# Reading a nanobody interface on a DUF695 protein

The target is a DUF695 domain-containing protein from the Bacteroidota/Chlorobiota group: MSWDIVLFNSNQRINSPEDVDEDLLIPVLFSEIFETHFKNIIKKDNHREIKGEDYSIMYFADDEPASNTLLFLYGENAIYPIIDLAIKNNWQVFDTALNEMIDLQNPSKNGYKNFQTYLNQILNN

Our starting binder is this nanobody: QWQLVESGGGLVQAGGSLRLSCTASGFAVSKNFIGWYRQTAGNEREWVALIFRGGTTFYADSVKGRFTISRDNAKNTVYLQMNSLKPEDTAVYYCTARLRDRETFESYRYWGQGTPVTVSS

The two are predicted to dock like this:
Amino acid sequence: MSWDIVLFNSNQRINSPEDVDEDLLIPVLFSEIFETHFKNIIKKDNHREIKGEDYSIMYFADDEPASNTLLFLYGENAIYPIIDLAIKNNWQVFDTALNEMIDLQNPSKNGYKNFQTYLNQILNN
Amino acid sequence: QWQLVESGGGLVQAGGSLRLSCTASGFAVSKNFIGWYRQTAGNEREWVALIFRGGTTFYADSVKGRFTISRDNAKNTVYLQMNSLKPEDTAVYYCTARLRDRETFESYRYWGQGTPVTVSS
């Protein structure tokens, strides 16, 4: 089961999704940026998969600039390349499972282990 | 001119289901932020489920896995499917949109009248 996050391209600080004004978000071609930054992307139809040593990141290709995009993360280490890219591009990262913005300076506070613990409790009990 | 009309509320027993509808007039649901909020007596409105222009959805912790927001662009309607209802889901449910004024270019939040939902134990 994936850890699902949303990237937002905005100059305004986002605290939660209900406060977002989509007209103030800045459109960008996320797929183009991903393809420039990551070497190992598998493409099949509209699906894209960034493959790392012990992680993968799935997303859907975009045809036009978008102000946000959903990523499906597999493996604990999937978040760190995304954080690096988000810092570089001034993006903000939202954790859809925990309903929290990810602290890009301290990502372990609401990171993958908290998500996996929650899933293990629900799926195994 | 701009209207949001909620429907589908009512009385239901715990564990039951309801589907709320929010039909928009004067703007397209596909091109605007649409969300569901709810309000219990003596409390502020709280967000429940949101759907962004591109179709990305968000859910409050209290409803994840039980509620689903969707839209039908042909009917200009947004739905909230509420399953496994609990007494704590009792509230007035409001549909909301953020709309941009064409003349001032400022965005304003608009609300429907609300549809009451009561979940009995």

The site has two kinds of surface. An acidic stretch of helix and loop carries the target's E18, D19, D21, E22 and D23, with nonpolar P17 and V20 among them. Beside it, strands present hydrophobic V6, F8, L70 and F94, along with polar N68, T69 and N99.

Every structure and binding verdict here is a prediction, untested by experiment. Numbering runs sequentially along each chain, without an antibody scheme. Swaps are always in the binder, and we compare each variant with the parent, the best design so far.

## 1. R98→A

We begin in CDR3, where R98 rests against the target's D21. With alanine here, the variant is expected to be a much weaker binder. No reliable pose emerges, but a long, positive side chain plausibly suits this acidic stretch, and alanine offers neither reach nor charge.

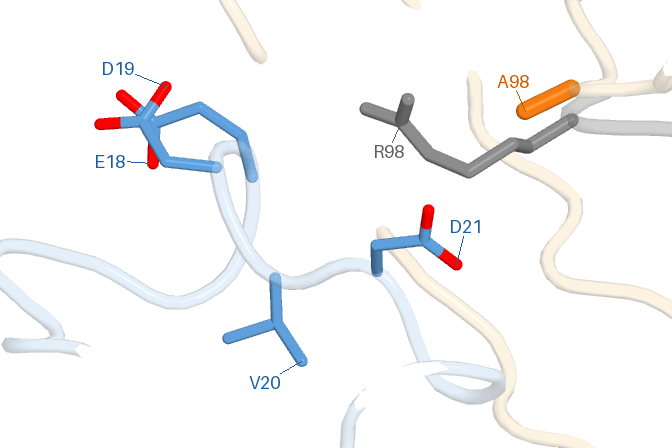
R98→A is laid onto the parent's pose near target E18, D19, V20 and D21, with the old side chain gray, the new one orange and target residues blue. These views use one predicted model apiece and draw its polar contacts as dashes; only those that persist from model to model count as bonds in the text.

## 2. R98→K

Now the same arginine, lying against target D21, becomes lysine. Expected binding is about unchanged, and the parent keeps arginine. Lysine only grazes D21, which suggests that length or positive charge matters more than the exact packing.

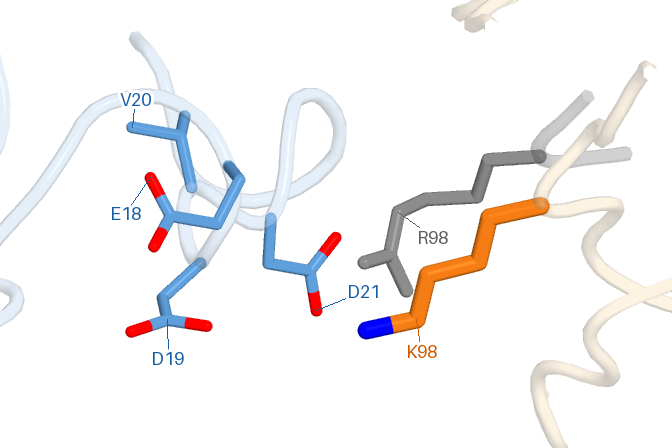
R98→K is shown with target E18, D19, V20 and D21.

## 3. T56→S

Over in CDR2, T56 hydrogen-bonds to the target's N68. Serine is expected to make a weaker binder, and the complex cannot be placed with confidence. Since serine keeps the hydroxyl, the missing methyl group may be what matters beside these strands.

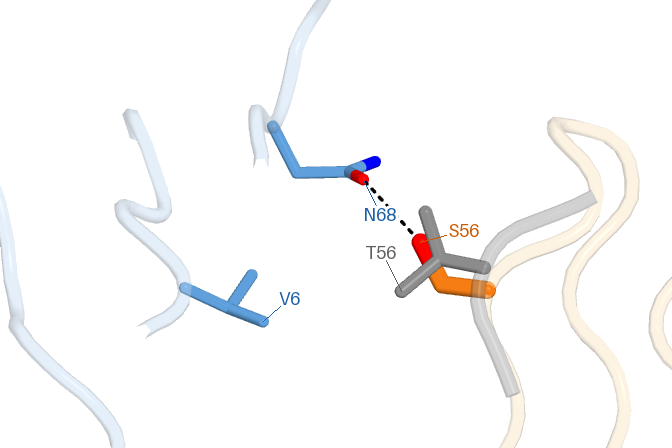
T56→S appears beside target V6 and N68.

## 4. R53→Y

R53, also in CDR2, lies against target E22, shares a backbone hydrogen bond with it, and forms a salt bridge to D23. We expect a far weaker binder with tyrosine. Its contacts are uncertain, but a neutral ring cannot replace that salt bridge.

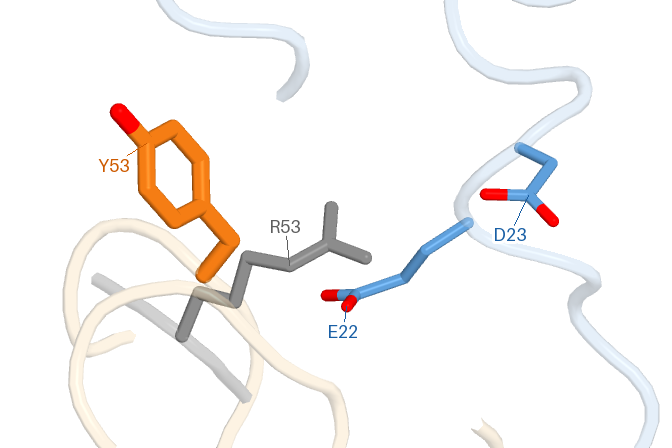
R53→Y is shown with target E22 and D23.

## 5. I34→M + T56→I

I34 in CDR1 has no lasting target contact, while T56 makes its hydrogen bond to target N68. This variant is expected to be a stronger binder, and it becomes the parent.

M34 still makes no steady contact. I56 gives up the hydrogen bond and settles against the target's V6, N68 and T69. Added nonpolar packing is a reasonable explanation, though we cannot divide the credit between the swaps.

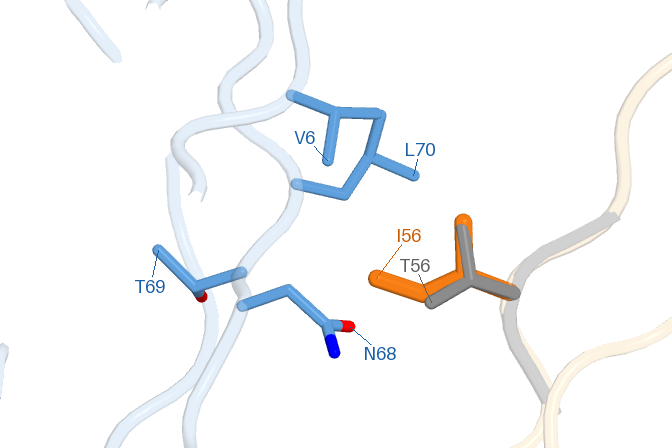
T56→I is shown among target V6, N68, T69 and L70.

## 6. T57→L

Next door in CDR2, T57 has no consistent partner on the target. Leucine gives what is expected to be a stronger binder, so we carry it forward. L57 finds no steady partner either, but the binder's I56 now also reaches target L70. The effect may be indirect, through the way the loop sits.

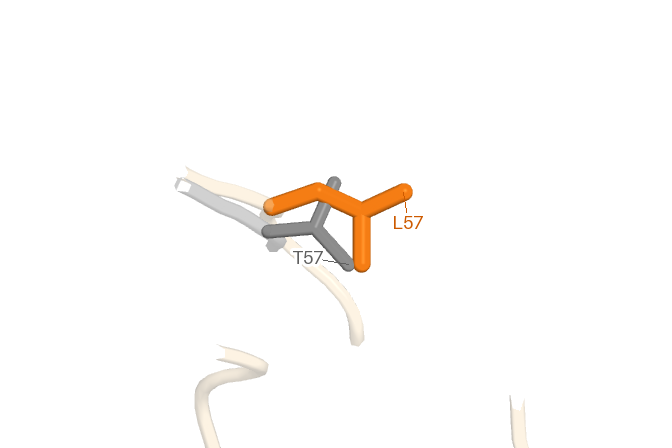
T57→L is shown with no target residue near enough to draw.

## 7. F52→E

The ring of F52 in CDR2 nestles among the target's F8, P17, V20 and E22. The glutamate variant is expected to be a much weaker binder. We have no dependable pose, but the swap would put a negative charge into a largely nonpolar patch, beside another acid.

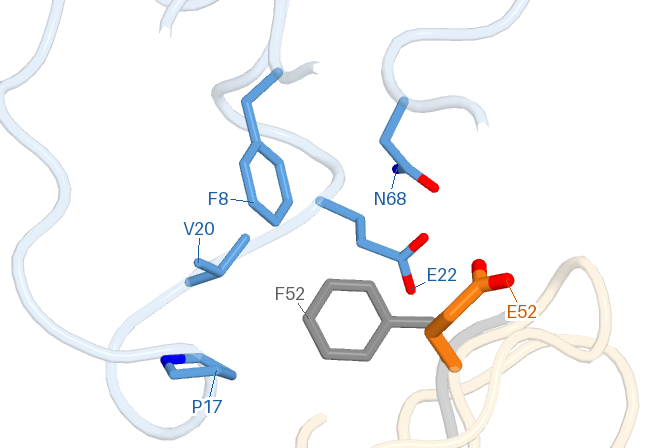
F52→E is laid onto the parent's pose among target F8, P17, V20, E22 and N68.

## 8. L50→K + R109→E

L50 in CDR2 touches target P17 and E18, and R109 in CDR3 hydrogen-bonds to the backbone of that same E18. Together, the swaps are expected to yield a far weaker binder, with no convincing pose. Lysine may bury a charge, and glutamate may be repelled by the acidic stretch. Either or both could be responsible.

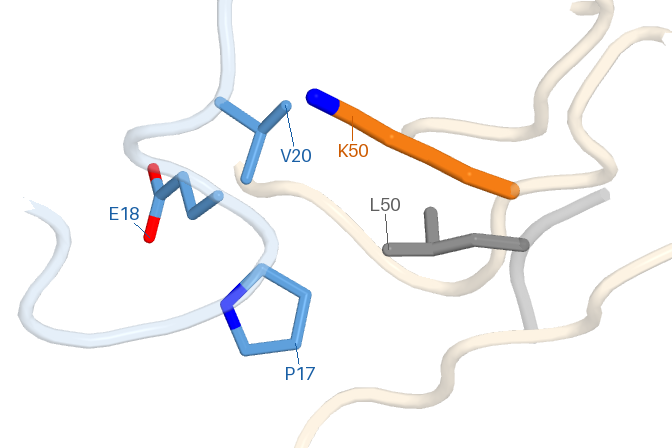
L50→K appears with target P17, E18 and V20.

## 9. R98→A

We revisit this swap in the current parent, where R98 touches target D21 and also hydrogen-bonds to the backbone of E18 and V20. Again we expect a much weaker binder. The pose is unresolved, but alanine's side chain cannot donate those bonds, a likely cost on top of the lost charge.

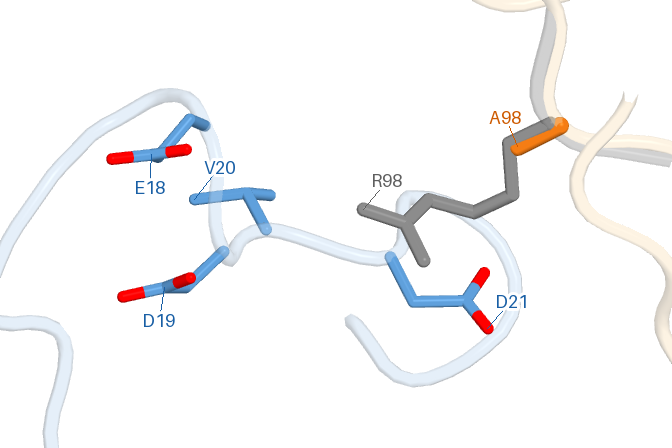
R98→A is overlaid on the parent's pose beside target E18, D19, V20 and D21.

## 10. Y59→P

Y59 in CDR2 makes a backbone hydrogen bond with the target's N99. With proline, the nanobody is expected to be a far weaker binder.

Yet the bond survives, and the binder's W47 even gains contact with target P17, so the contacts don't explain the result. Proline may strain the local backbone, or the fold may miss the tyrosine ring.

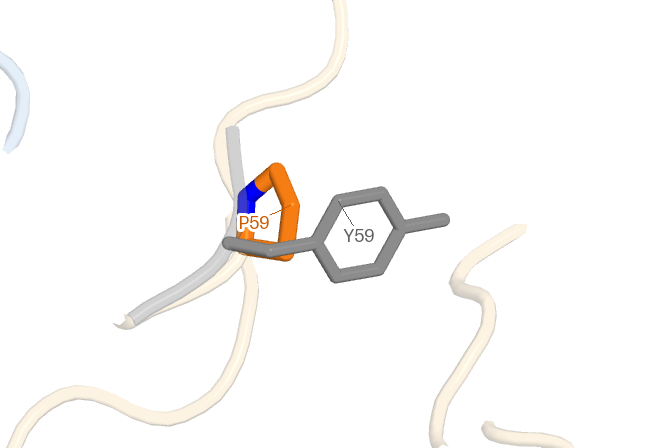
Y59→P is shown with no target residue close enough to include.

## 11. R53→Y

Tyrosine returns at position 53, where the current parent's arginine still holds target E22 and pairs with D23. As before, a much weaker binder is expected. No trustworthy pose appears, and the lost charge pairing remains the likely cause.

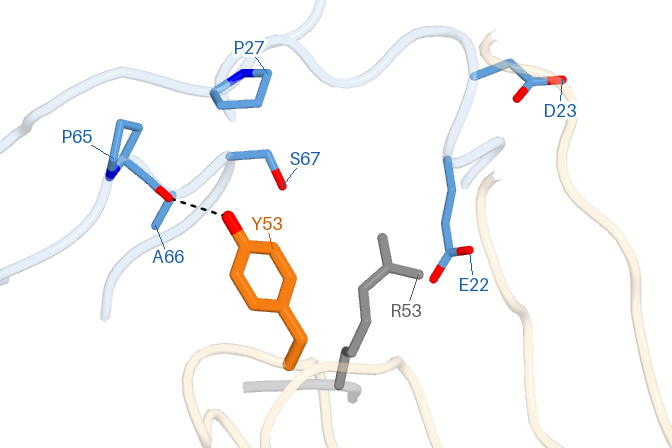
R53→Y is shown with target E22, D23, P27, P65, A66 and S67.

## 12. F52→N + R53→K

Here neighbours change together: F52, which sits on target F8, P17, V20 and E22, and R53, which engages E22 and D23. This variant is expected to be a far weaker binder.

K53 preserves arginine's contacts, salt bridge included. N52 hydrogen-bonds to target E22 and N68, and both it and the binder's F33 lean on E22. But position 52 no longer touches target F8, P17 or V20. That loss is the likelier culprit, although neither swap is tested alone.

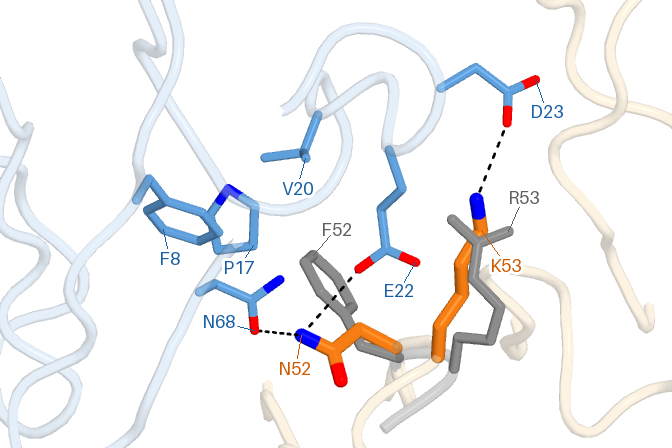
F52→N + R53→K appears among target F8, P17, V20, E22, D23 and N68.

## 13. F52→R

What about arginine in place of the ring that touches target F8, P17, V20 and E22? The result is expected to be a much weaker binder, and its pose is uncertain. Acidic, neutral polar and basic replacements now all point toward a need for hydrophobic packing here.

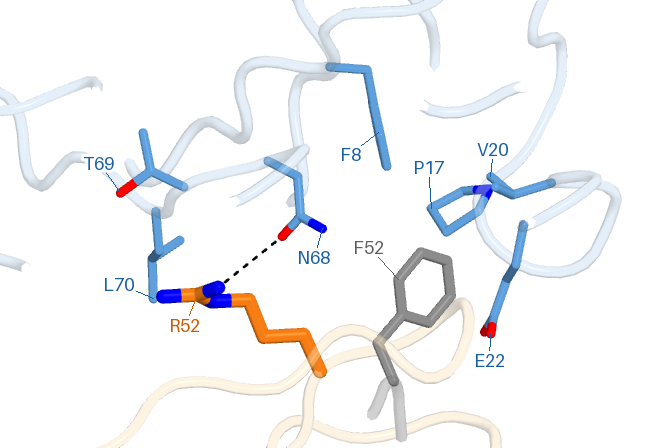
F52→R is shown with target F8, P17, V20, E22, N68, T69 and L70.

## 14. R53→H

This time histidine replaces the arginine that contacts target E22 and bridges to D23. We expect a far weaker binder. H53 retains the packing and backbone hydrogen bond with E22, but the salt bridge disappears. This is our clearest hint that position 53 needs its charge, since histidine is mostly neutral.

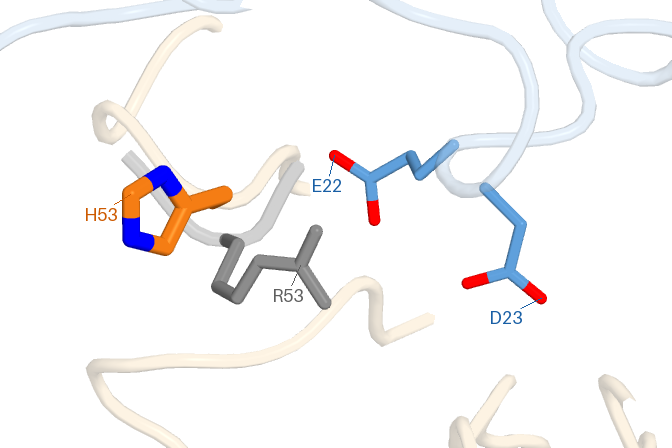
R53→H appears beside target E22 and D23.

## 15. G54→H + I56→T

G54 in CDR2 just brushes target E22, while I56 lies across V6, N68, T69 and L70. The pair of swaps is expected to make a weaker binder.

H54 only skims target E22 and S67. T56 touches V6 and recovers the hydrogen bond to N68, but loses T69 and L70. That fits a preference for isoleucine, though replacing a flexible glycine could carry its own cost.

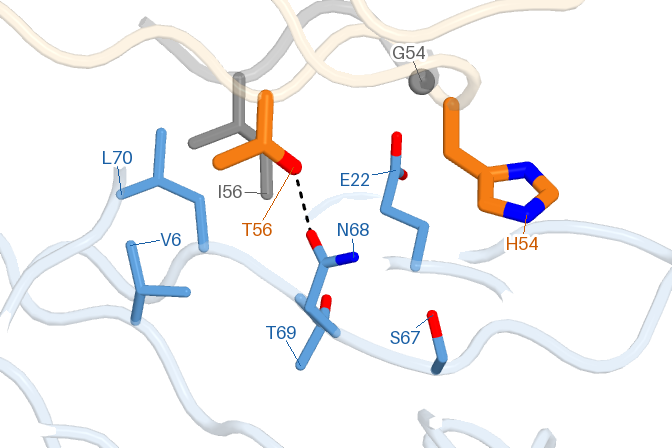
G54→H + I56→T is shown with target V6, E22, S67, N68, T69 and L70.

## 16. F33→E

F33 in CDR1 makes only glancing contact with target P17 and E22. The glutamate variant is expected to be a stronger binder, and it takes over as parent.

E33 itself merely brushes target V20 and E22. Elsewhere in the binder, R53 gains a salt bridge to target E22, while Y37 loses a hydrogen bond to target E18 and F52 slips off target P17. Perhaps E33 helps orient R53, but these mixed changes leave the cause open.

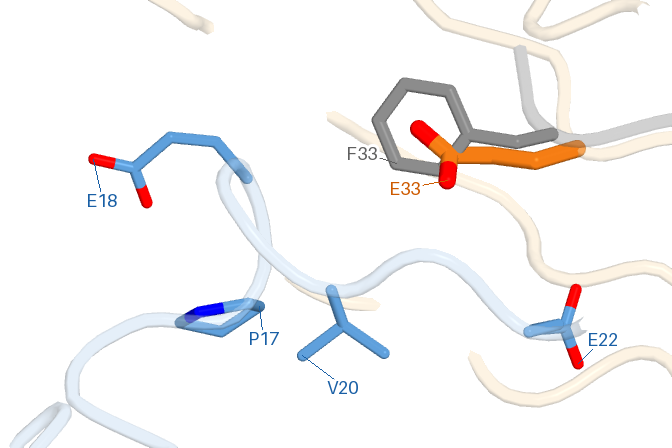
F33→E appears with target P17, E18, V20 and E22.

## What this target wants

The best design overall carries F33→E + I34→M + T56→I + T57→L. Its interface is confidently modelled, and it is expected to be a much stronger binder than the start.

Here is its sequence: QWQLVESGGGLVQAGGSLRLSCTASGFAVSKNEMGWYRQTAGNEREWVALIFRGGILFYADSVKGRFTISRDNAKNTVYLQMNSLKPEDTAVYYCTARLRDRETFESYRYWGQGTPVTVSS

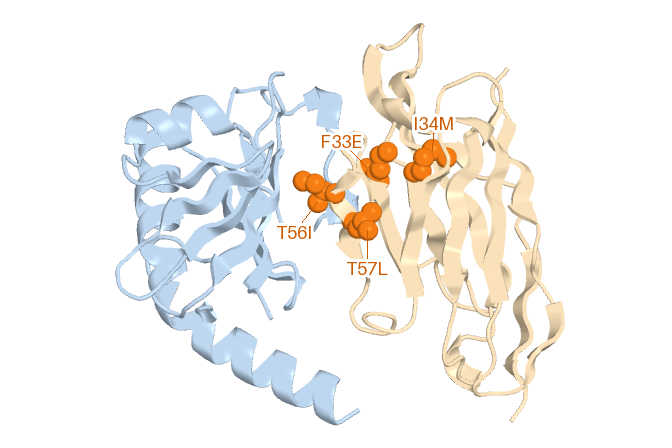
The whole final complex shows the target in pale blue and the binder in pale orange, with side chains that differ from the start as orange spheres.

The predictions favor a hydrophobic centre in CDR2. The binder's L50 covers target P17 and E18, aromatic F52 meets F8 and V20, and F58 spans V6, F8, P17 and F94. A branched, nonpolar side chain at binder position 56 appears to extend that patch across the strands, with leucine at 57 helping indirectly.

Along the acidic stretch, they favor long, positive side chains on the binder: arginine at 53, and arginine or lysine at 98. The binder's R100 and S107 also engage target D23, W47 and R109 hold E18, and Y59, D61 and K64 hydrogen-bond around N99, though most of these are never varied alone.

The predictions argue against polar or charged residues at binder position 52, losing the charge at 53 or 98, serine at 56, proline at 59, and lysine at 50 combined with glutamate at 109. Charge has to be judged position by position: even against this acidic site, they prefer glutamate to phenylalanine at 33.